# Substitutions in a minibinder against Minor structural protein

The target is Minor structural protein.

Target sequence: MAVGFLWNKAKGLQENREKTEDGVRALLKDRLISIHACAVKRNAITYTELERASTMYEAYHGLGGNGTGTAIMEELRRLHIQKDN

Starting binder sequence: DNSKKILKSALRALIPDSIFMISAAIAALASSDDDDEDEAQRRATADFVKNLSYELNILQKALDQLEDDDDDDEDQDEISDQLDEVRKALVAQ

Backbone model:
């Protein structure tokens, strides 16, 4: 059994996983941007929206996201909390 | 595998949000059917459907990566069922 064959197989599996994670990370970023845009337009955020954003940020960060997600969370935490009815 | 757990968490966060967005779009279409001047609404719905199809493809690829394990995971089955519900709601458009 050729060592080169096993190495190429392992490399292919890692590359496929990385591409999937990139797609999911991009989706999480888009959802965070959407929550942020809505909350900024309203100049307020609900506890529910903040919890959704925090959960998505944790997944985003876990998949290697940085910069934009952290900035969004900092801005959301500065907004006035609007009560859910 | 930590990456599997992160992907499951991401899917659990994204799928309910997608179901909510589809439900809101369906409700908006139902309430707008008595006005012929809904061109902007129809365009917004078409853009949403196109973006949702893109998102469903990404979510399906992530689910496929999770299903590469030999074990049938009840969490994976639940996630797959939720994704099917999103797909069915989209087709009903």
């Amino acid at each position: 059994m050729a060592v080169g064959f096993l190495w190429n197989k392992a490399k292919g599996l890692q590359e496929n996983r990385e591409k999937t994670e990139d797609g999911v990370r991009a989706l999480l970023k888009d959802r965070l941007i959407s929550i942020h845009a809505c909350a900024v337009k309203r100049n307020a955020i609900t506890y529910t929206e903040l919890e959704r954003a925090s959960t998505m940020y944790e997944a985003y960060h876990g998949l290697g996201g940085n910069g934009t997600g952290t900035a969004i969370m900092e801005e959301l935490r500065r907004l006035h909390i609007q009560k859910d009815n | 595998d930590n990456s599997k757990k992160i992907l499951k968490s991401a899917l659990r966060a994204l799928i309910p949000d997608s179901i909510f967005m589809i439900s809101a779009a369906i409700a908006a279409l139902a309430s707008s059917d008595d006005d012929d001047e809904d061109e902007a609404q129809r365009r917004a719905t078409a853009d949403f459907v196109k973006n949702l199809s893109y998102e469903l493809n990404i979510l399906q690829k992530a689910l496929d990566q999770l299903e590469d394990d030999d074990d049938d995971d009840e969490d994976q089955d639940e996630i797959s069922d939720q994704l099917d519900e999103v797909r069915k709601a989209l087709v009903a458009q």

All structures are computed models of the complex, and all binding outcomes are predictions drawn from them rather than measurements.

## Binder helix 1

It seems that Leu14Glu, when placed in the starting binder, is unfavorable to predicted binding. Neither version settles into a reliable pose, so contacts cannot explain the difference. The starting sequence remains the best design so far.

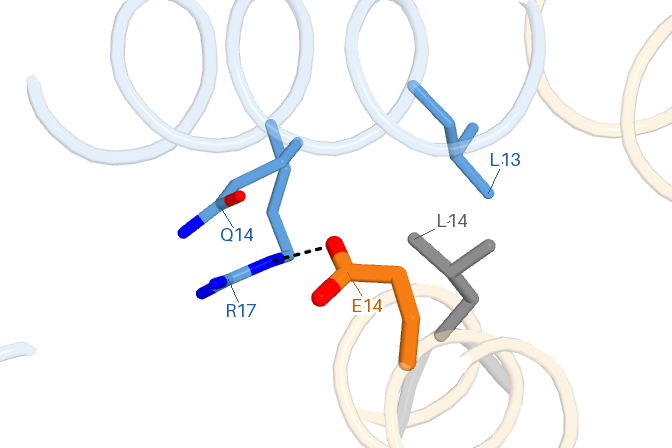
Leu14Glu near target Leu13, Gln14 and Arg17, with the old side chain gray, the new one orange and target residues blue. The close-ups each come from a single predicted structure, whose polar contacts are dashed; the text goes by what most predictions agree on, which may be fewer bonds.

The main point about Ile6Ala is that it strengthens the modeled interaction, and it is carried forward. A defined pose now appears, with binder Ala6 against target Gly62 and Leu63. The small methyl group may allow a closer approach than branched isoleucine does.

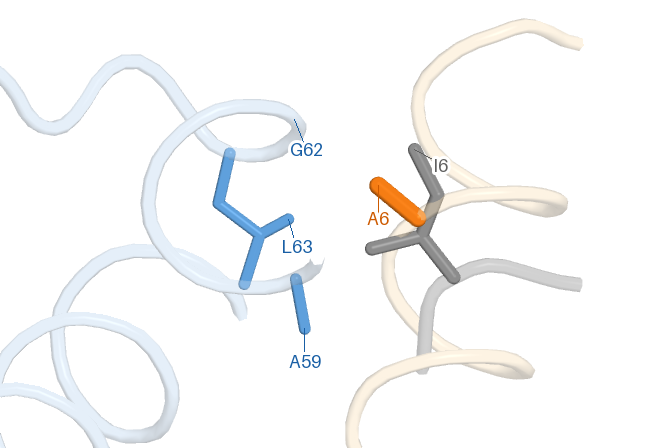
Ile6Ala with target Ala59, Gly62 and Leu63.

Together, Ser18Thr and Asp77Lys greatly increase predicted affinity, and both are kept. Binder Thr18 hydrogen-bonds to target Arg31 as serine did, while position 77, in helix 3, has no stable contact in either form. The pose shifts: binder Ala10 and Leu11 meet target Leu63 and Val24, respectively, while binder Ala6 and Ala13 loosen their contacts. Neither substitution can be credited alone.

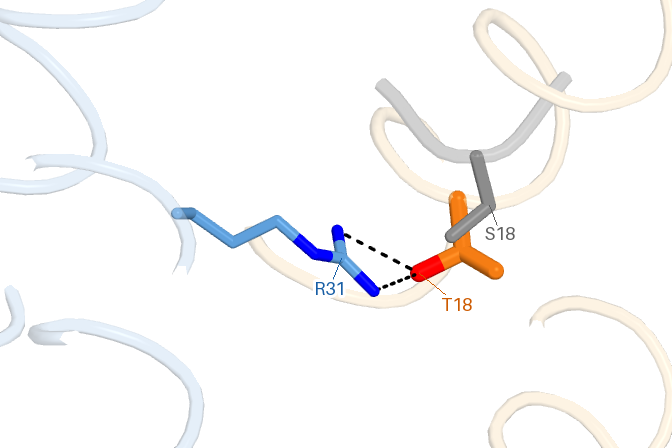
Ser18Thr with target Arg31.

Placed in the best design so far, Ala10Leu and Leu14Phe appear highly unfavorable to modeled binding. Binder Ala10 lay against target Leu63, and binder Leu14 against target Leu28 and Arg31, but the variant has no reliable pose. Either larger side chain may overfill this surface, and the pair is dropped.

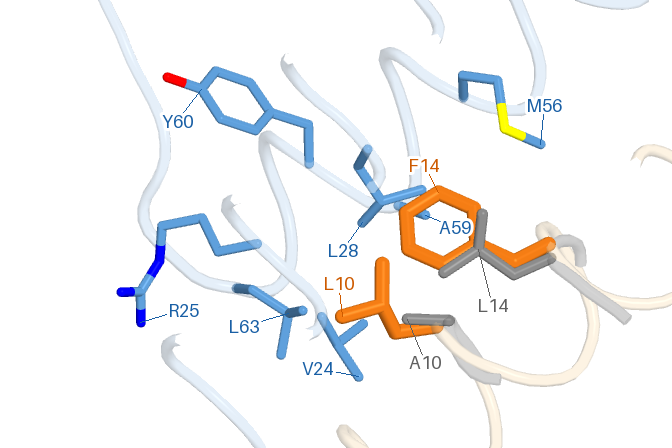
Leu14Phe and Ala10Leu overlaid on the earlier pose, with target Val24, Leu28, Met56 and Leu63.

## Binder helix 2 and the flanks of helix 1

Leu59Arg greatly weakens the predicted interaction and is discarded. Leu59, in binder helix 2, only grazes target Val24 and Leu27, yet with arginine the model finds no dependable placement. A charge may be poorly tolerated beside these nonpolar residues, or the leucine may support the binder's own fold.

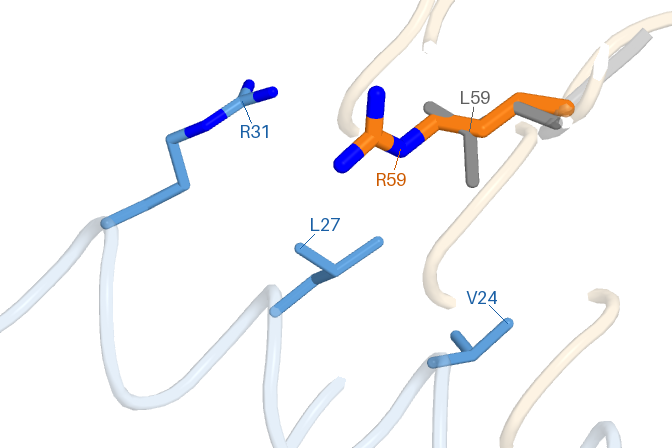
Leu59Arg overlaid on the earlier pose, with target Val24, Leu27 and Arg31.

Within the binder, Lys4Asp and Leu52His together decrease predicted affinity, so neither is kept. Binder Asp4 forms a salt bridge with target Arg17, against which lysine had rested, and binder position 52 stays at the fringe of target Arg31. Binder Ala6 regains target Gly62, but binder Met21 loses target Arg31. The new ion pair evidently does not offset the costs.

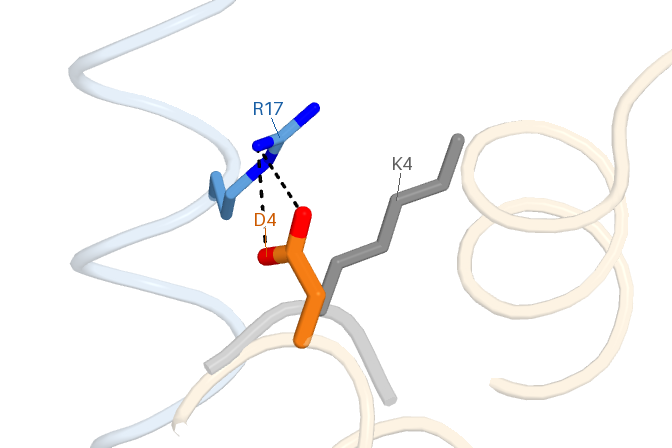
Lys4Asp with target Arg17.

The combination of Ala6Ile and Arg87Lys seems unfavorable to predicted binding and is set aside. Binder Ile6 presses on target Gly62 and Leu63, which alanine only brushes in this pose, but the hydrogen bond from binder Ser3 to target Glu21 disappears. Binder position 87 has no persistent contact either way. The result fits the earlier preference for alanine, although the lysine may contribute.

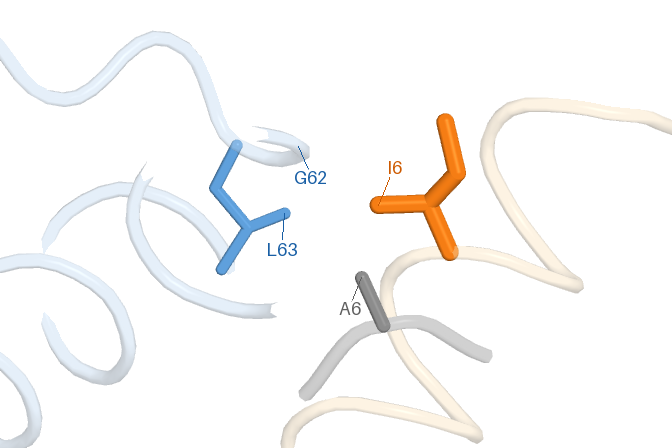
Ala6Ile with target Gly62 and Leu63.

The notable effect of Met21Lys is a weaker modeled interaction, and methionine is retained. Binder Met21 lies against target Arg31, whereas lysine brings a positive charge close to both that residue and target Arg52. Repulsion is the likely cause.

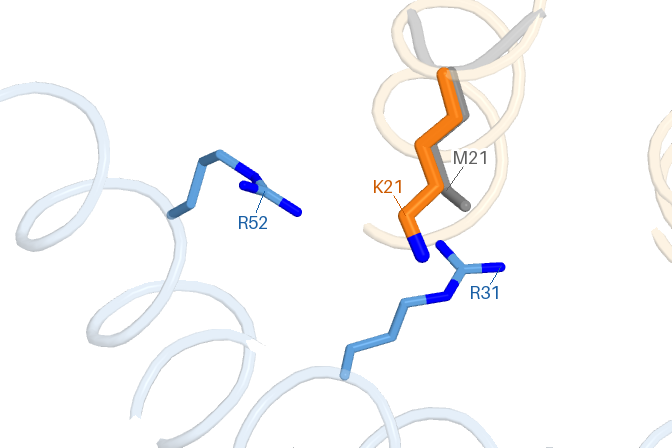
Met21Lys with target Arg31 and Arg52.

Introducing Ala13Leu with Leu52Lys leaves predicted affinity about the same, and the pair is not adopted. Binder Leu13 rests on target Thr55 and Met56, which alanine scarcely reached, while binder Lys52 places a like charge near target Arg31. Better packing and repulsion may cancel, or each may matter little.

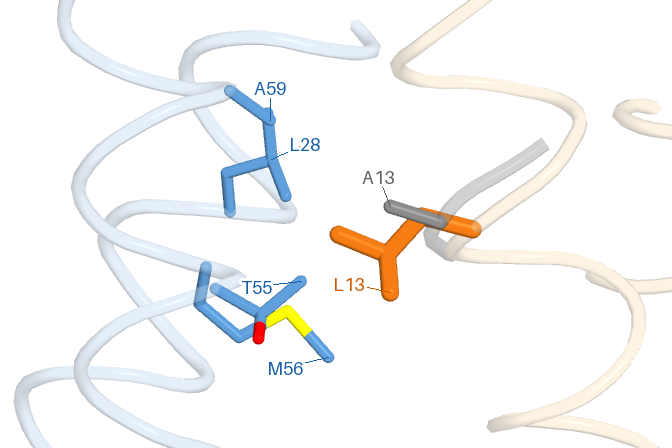
Ala13Leu with target Leu28, Thr55, Met56 and Ala59.

## The face of helix 1 along target Val24 and Arg31

It appears that Leu14Lys, in the best design so far, is very unfavorable to computed binding, and it is rejected. The defined pose, with binder Leu14 against target Leu28 and Arg31, is lost. Lysine would put a charge on a nonpolar patch beside an arginine. Since glutamate also fared worse in the starting binder, the site probably prefers a hydrocarbon to either charge.

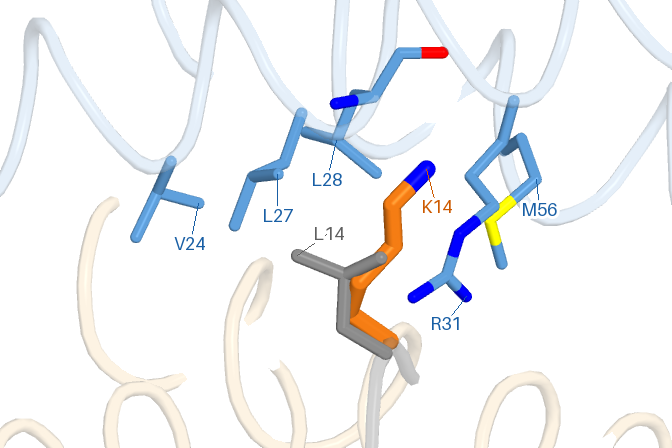
Leu14Lys overlaid on the earlier pose, with target Val24, Leu27, Leu28, Arg31 and Met56.

Lys4Arg and Leu7Gln jointly weaken the predicted interaction by a large margin and are not retained. Binder Lys4 contacted target Arg17, and binder Leu7 nestled among target Thr20, Glu21, Val24 and Leu63. The variant cannot be placed with confidence. A polar amide in that largely nonpolar site is a plausible cause, but the arginine's effect is not separated.

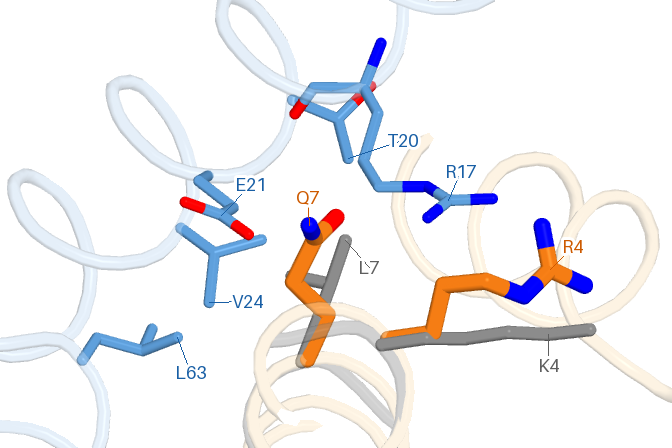
Leu7Gln and Lys4Arg overlaid on the earlier pose, with target Arg17, Thr20, Glu21, Val24 and Leu63.

Within the binder, Asp17Ala with Leu66Met sharply decreases predicted affinity, and both are discarded. Binder Asp17 formed salt bridges with target Arg31 and Arg52 and touched target Met56, whereas binder Leu66 only skimmed target Arg17. No dependable pose remains. Removing the carboxylate between the arginines is the likelier explanation, though it is not tested alone.

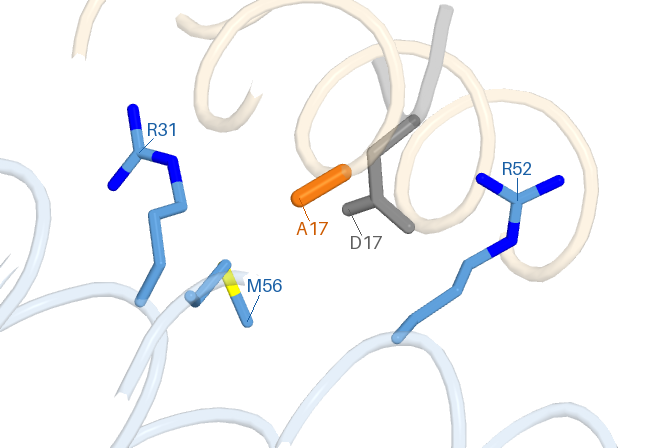
Asp17Ala with target Arg31, Arg52 and Met56.

## Binder helix 3 and the interface margins

Gln76Glu, when placed in the best design so far, seems highly favorable to predicted binding, and it is carried forward. Binder Gln76 had no lasting contact, but the similarly sized glutamate forms a salt bridge with target Arg17 and lies against target Asn16. Binder Asp73 and Lys77 also gain contacts, with target Leu13 and Asn16, respectively. The added charge probably helps seat this end of helix 3.

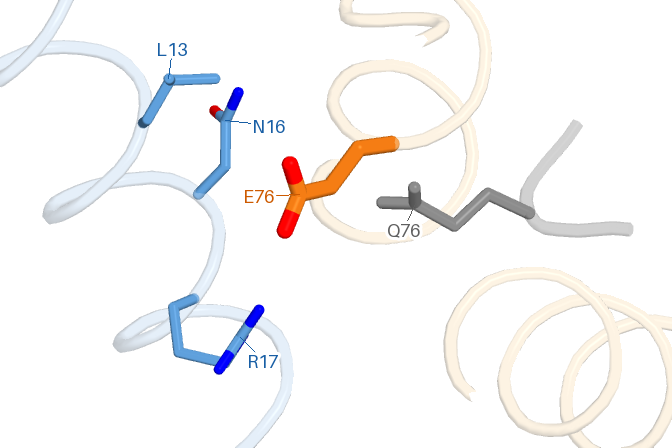
Gln76Glu with target Leu13, Asn16 and Arg17.

The point to note about Glu55Asp is that it leaves the modeled interaction essentially alone, so glutamate stays. Glu55, in binder helix 2, forms a salt bridge with target Arg31, while the shorter aspartate merely grazes target Leu27. The bridge may be dispensable because binder Asp17 already pairs with that arginine.

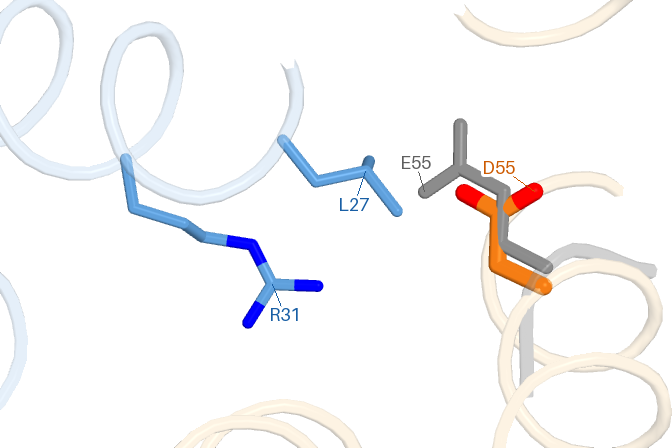
Glu55Asp with target Leu27 and Arg31.

Leu7Lys combined with Leu90Phe greatly decreases predicted affinity and is dropped. Binder Leu7 occupied the site around target Val24 and Leu63, and binder Leu90 lay against target Ala26, Leu27 and Asp30. The variant lacks a reliable pose. Burying a lysine and enlarging position 90 could each be costly.

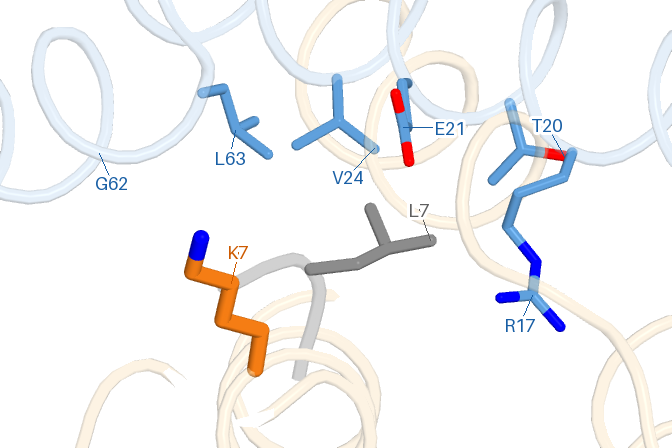
Leu7Lys overlaid on the earlier pose, with target Thr20, Glu21, Val24 and Leu63.

On its own, Lys4Asp appears strongly unfavorable to modeled binding, and lysine is kept. Aspartate again forms a salt bridge with target Arg17, which binder Lys4 now hardly reaches. However, the pose shifts: binder Asp73 loses its salt bridge with target Lys9 and its contact with target Leu13, and binder Glu76 leaves target Asn16. Asp4 may compete with Glu76 for the arginine, although it also fared worse, alongside Leu52His, before Glu76 was present.

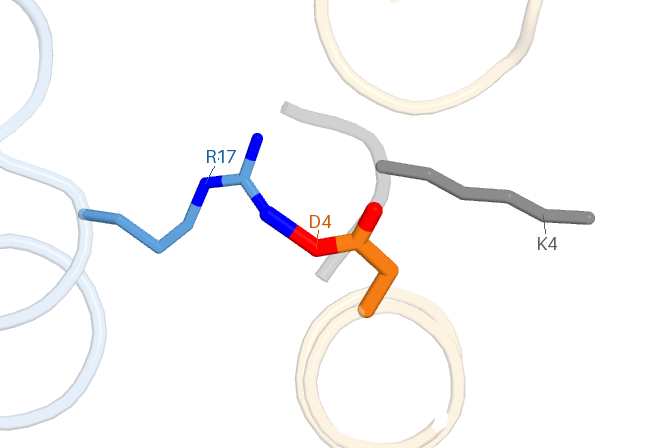
Lys4Asp with target Arg17.

Leu90Phe by itself greatly weakens the predicted interaction and is not adopted. Binder Phe90 contacts target Ala26, Leu27 and Asp30 just as leucine does, but the pose shifts, suggesting that the ring fits only by displacing the binder. This substitution could therefore explain much of the loss seen with Leu7Lys.

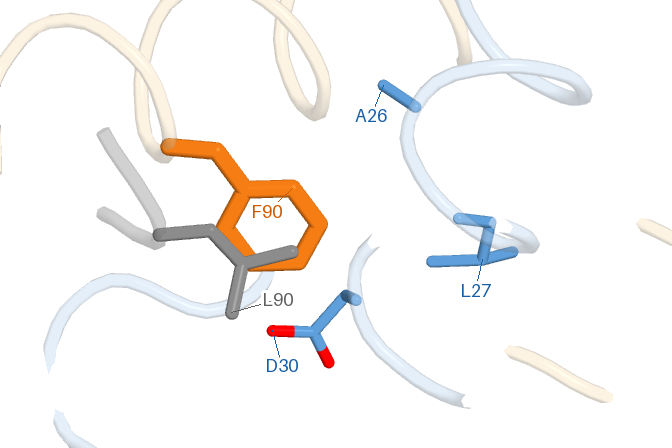
Leu90Phe with target Ala26, Leu27 and Asp30.

Within the binder, Met21Leu does not appreciably alter predicted affinity, and methionine stays. Leucine maintains the contact with target Arg31 and also reaches target Arg52. Given the result with lysine, an uncharged side chain seems to matter more here than its exact shape.

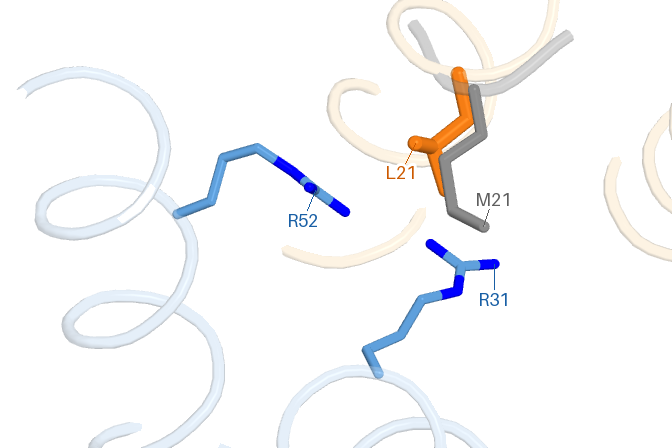
Met21Leu with target Arg31 and Arg52.

## What the target wants from a binder

The best design overall carries Ile6Ala, Ser18Thr, Gln76Glu and Asp77Lys. It has a confidently modeled interface and is predicted to bind far better than the starting binder.

Final binder sequence: DNSKKALKSALRALIPDTIFMISAAIAALASSDDDDEDEAQRRATADFVKNLSYELNILQKALDQLEDDDDDDEDEKEISDQLDEVRKALVAQ

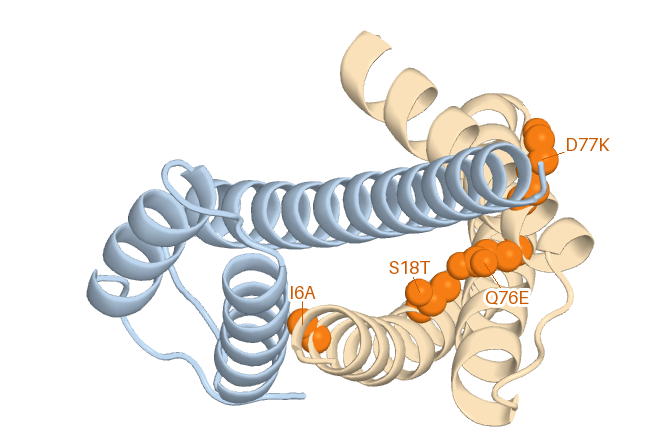
The final complex, with the target pale blue, the binder pale orange and side chains that differ from the start shown as orange spheres.

The predictions favor a nonpolar stripe on binder helix 1, formed by Leu7, Ala10, Leu11 and Leu14, covering target Val24, Leu27, Leu28 and Leu63. Alanine is preferred at binder position 6. On binder helix 3, Leu83, Val86 and Leu90 extend the packing to target Thr20, Ala26 and Leu27, with leucine clearly preferred to phenylalanine at position 90.

Around this core, the models favor acidic side chains at particular sites. Binder Glu76, facing target Arg17, gives the clearest gain from a single substitution. Binder Asp17 bridges target Arg31 and Arg52, supported by a hydrogen bond from binder Thr18 to target Arg31, and binder Asp73 and Asp81 pair with target Lys9 and Lys19, respectively. Binder position 21 accepts methionine or leucine, and position 55 either acidic residue.

The predictions disfavor charge at binder position 14, arginine at 59, lysine at 21 and aspartate at 4. Polar residues at 7, added bulk at 10 or 14, and removal of Asp17 also look risky, although that evidence comes from paired substitutions. A new salt bridge or contact appears to help only when the rest of the interface stays well seated.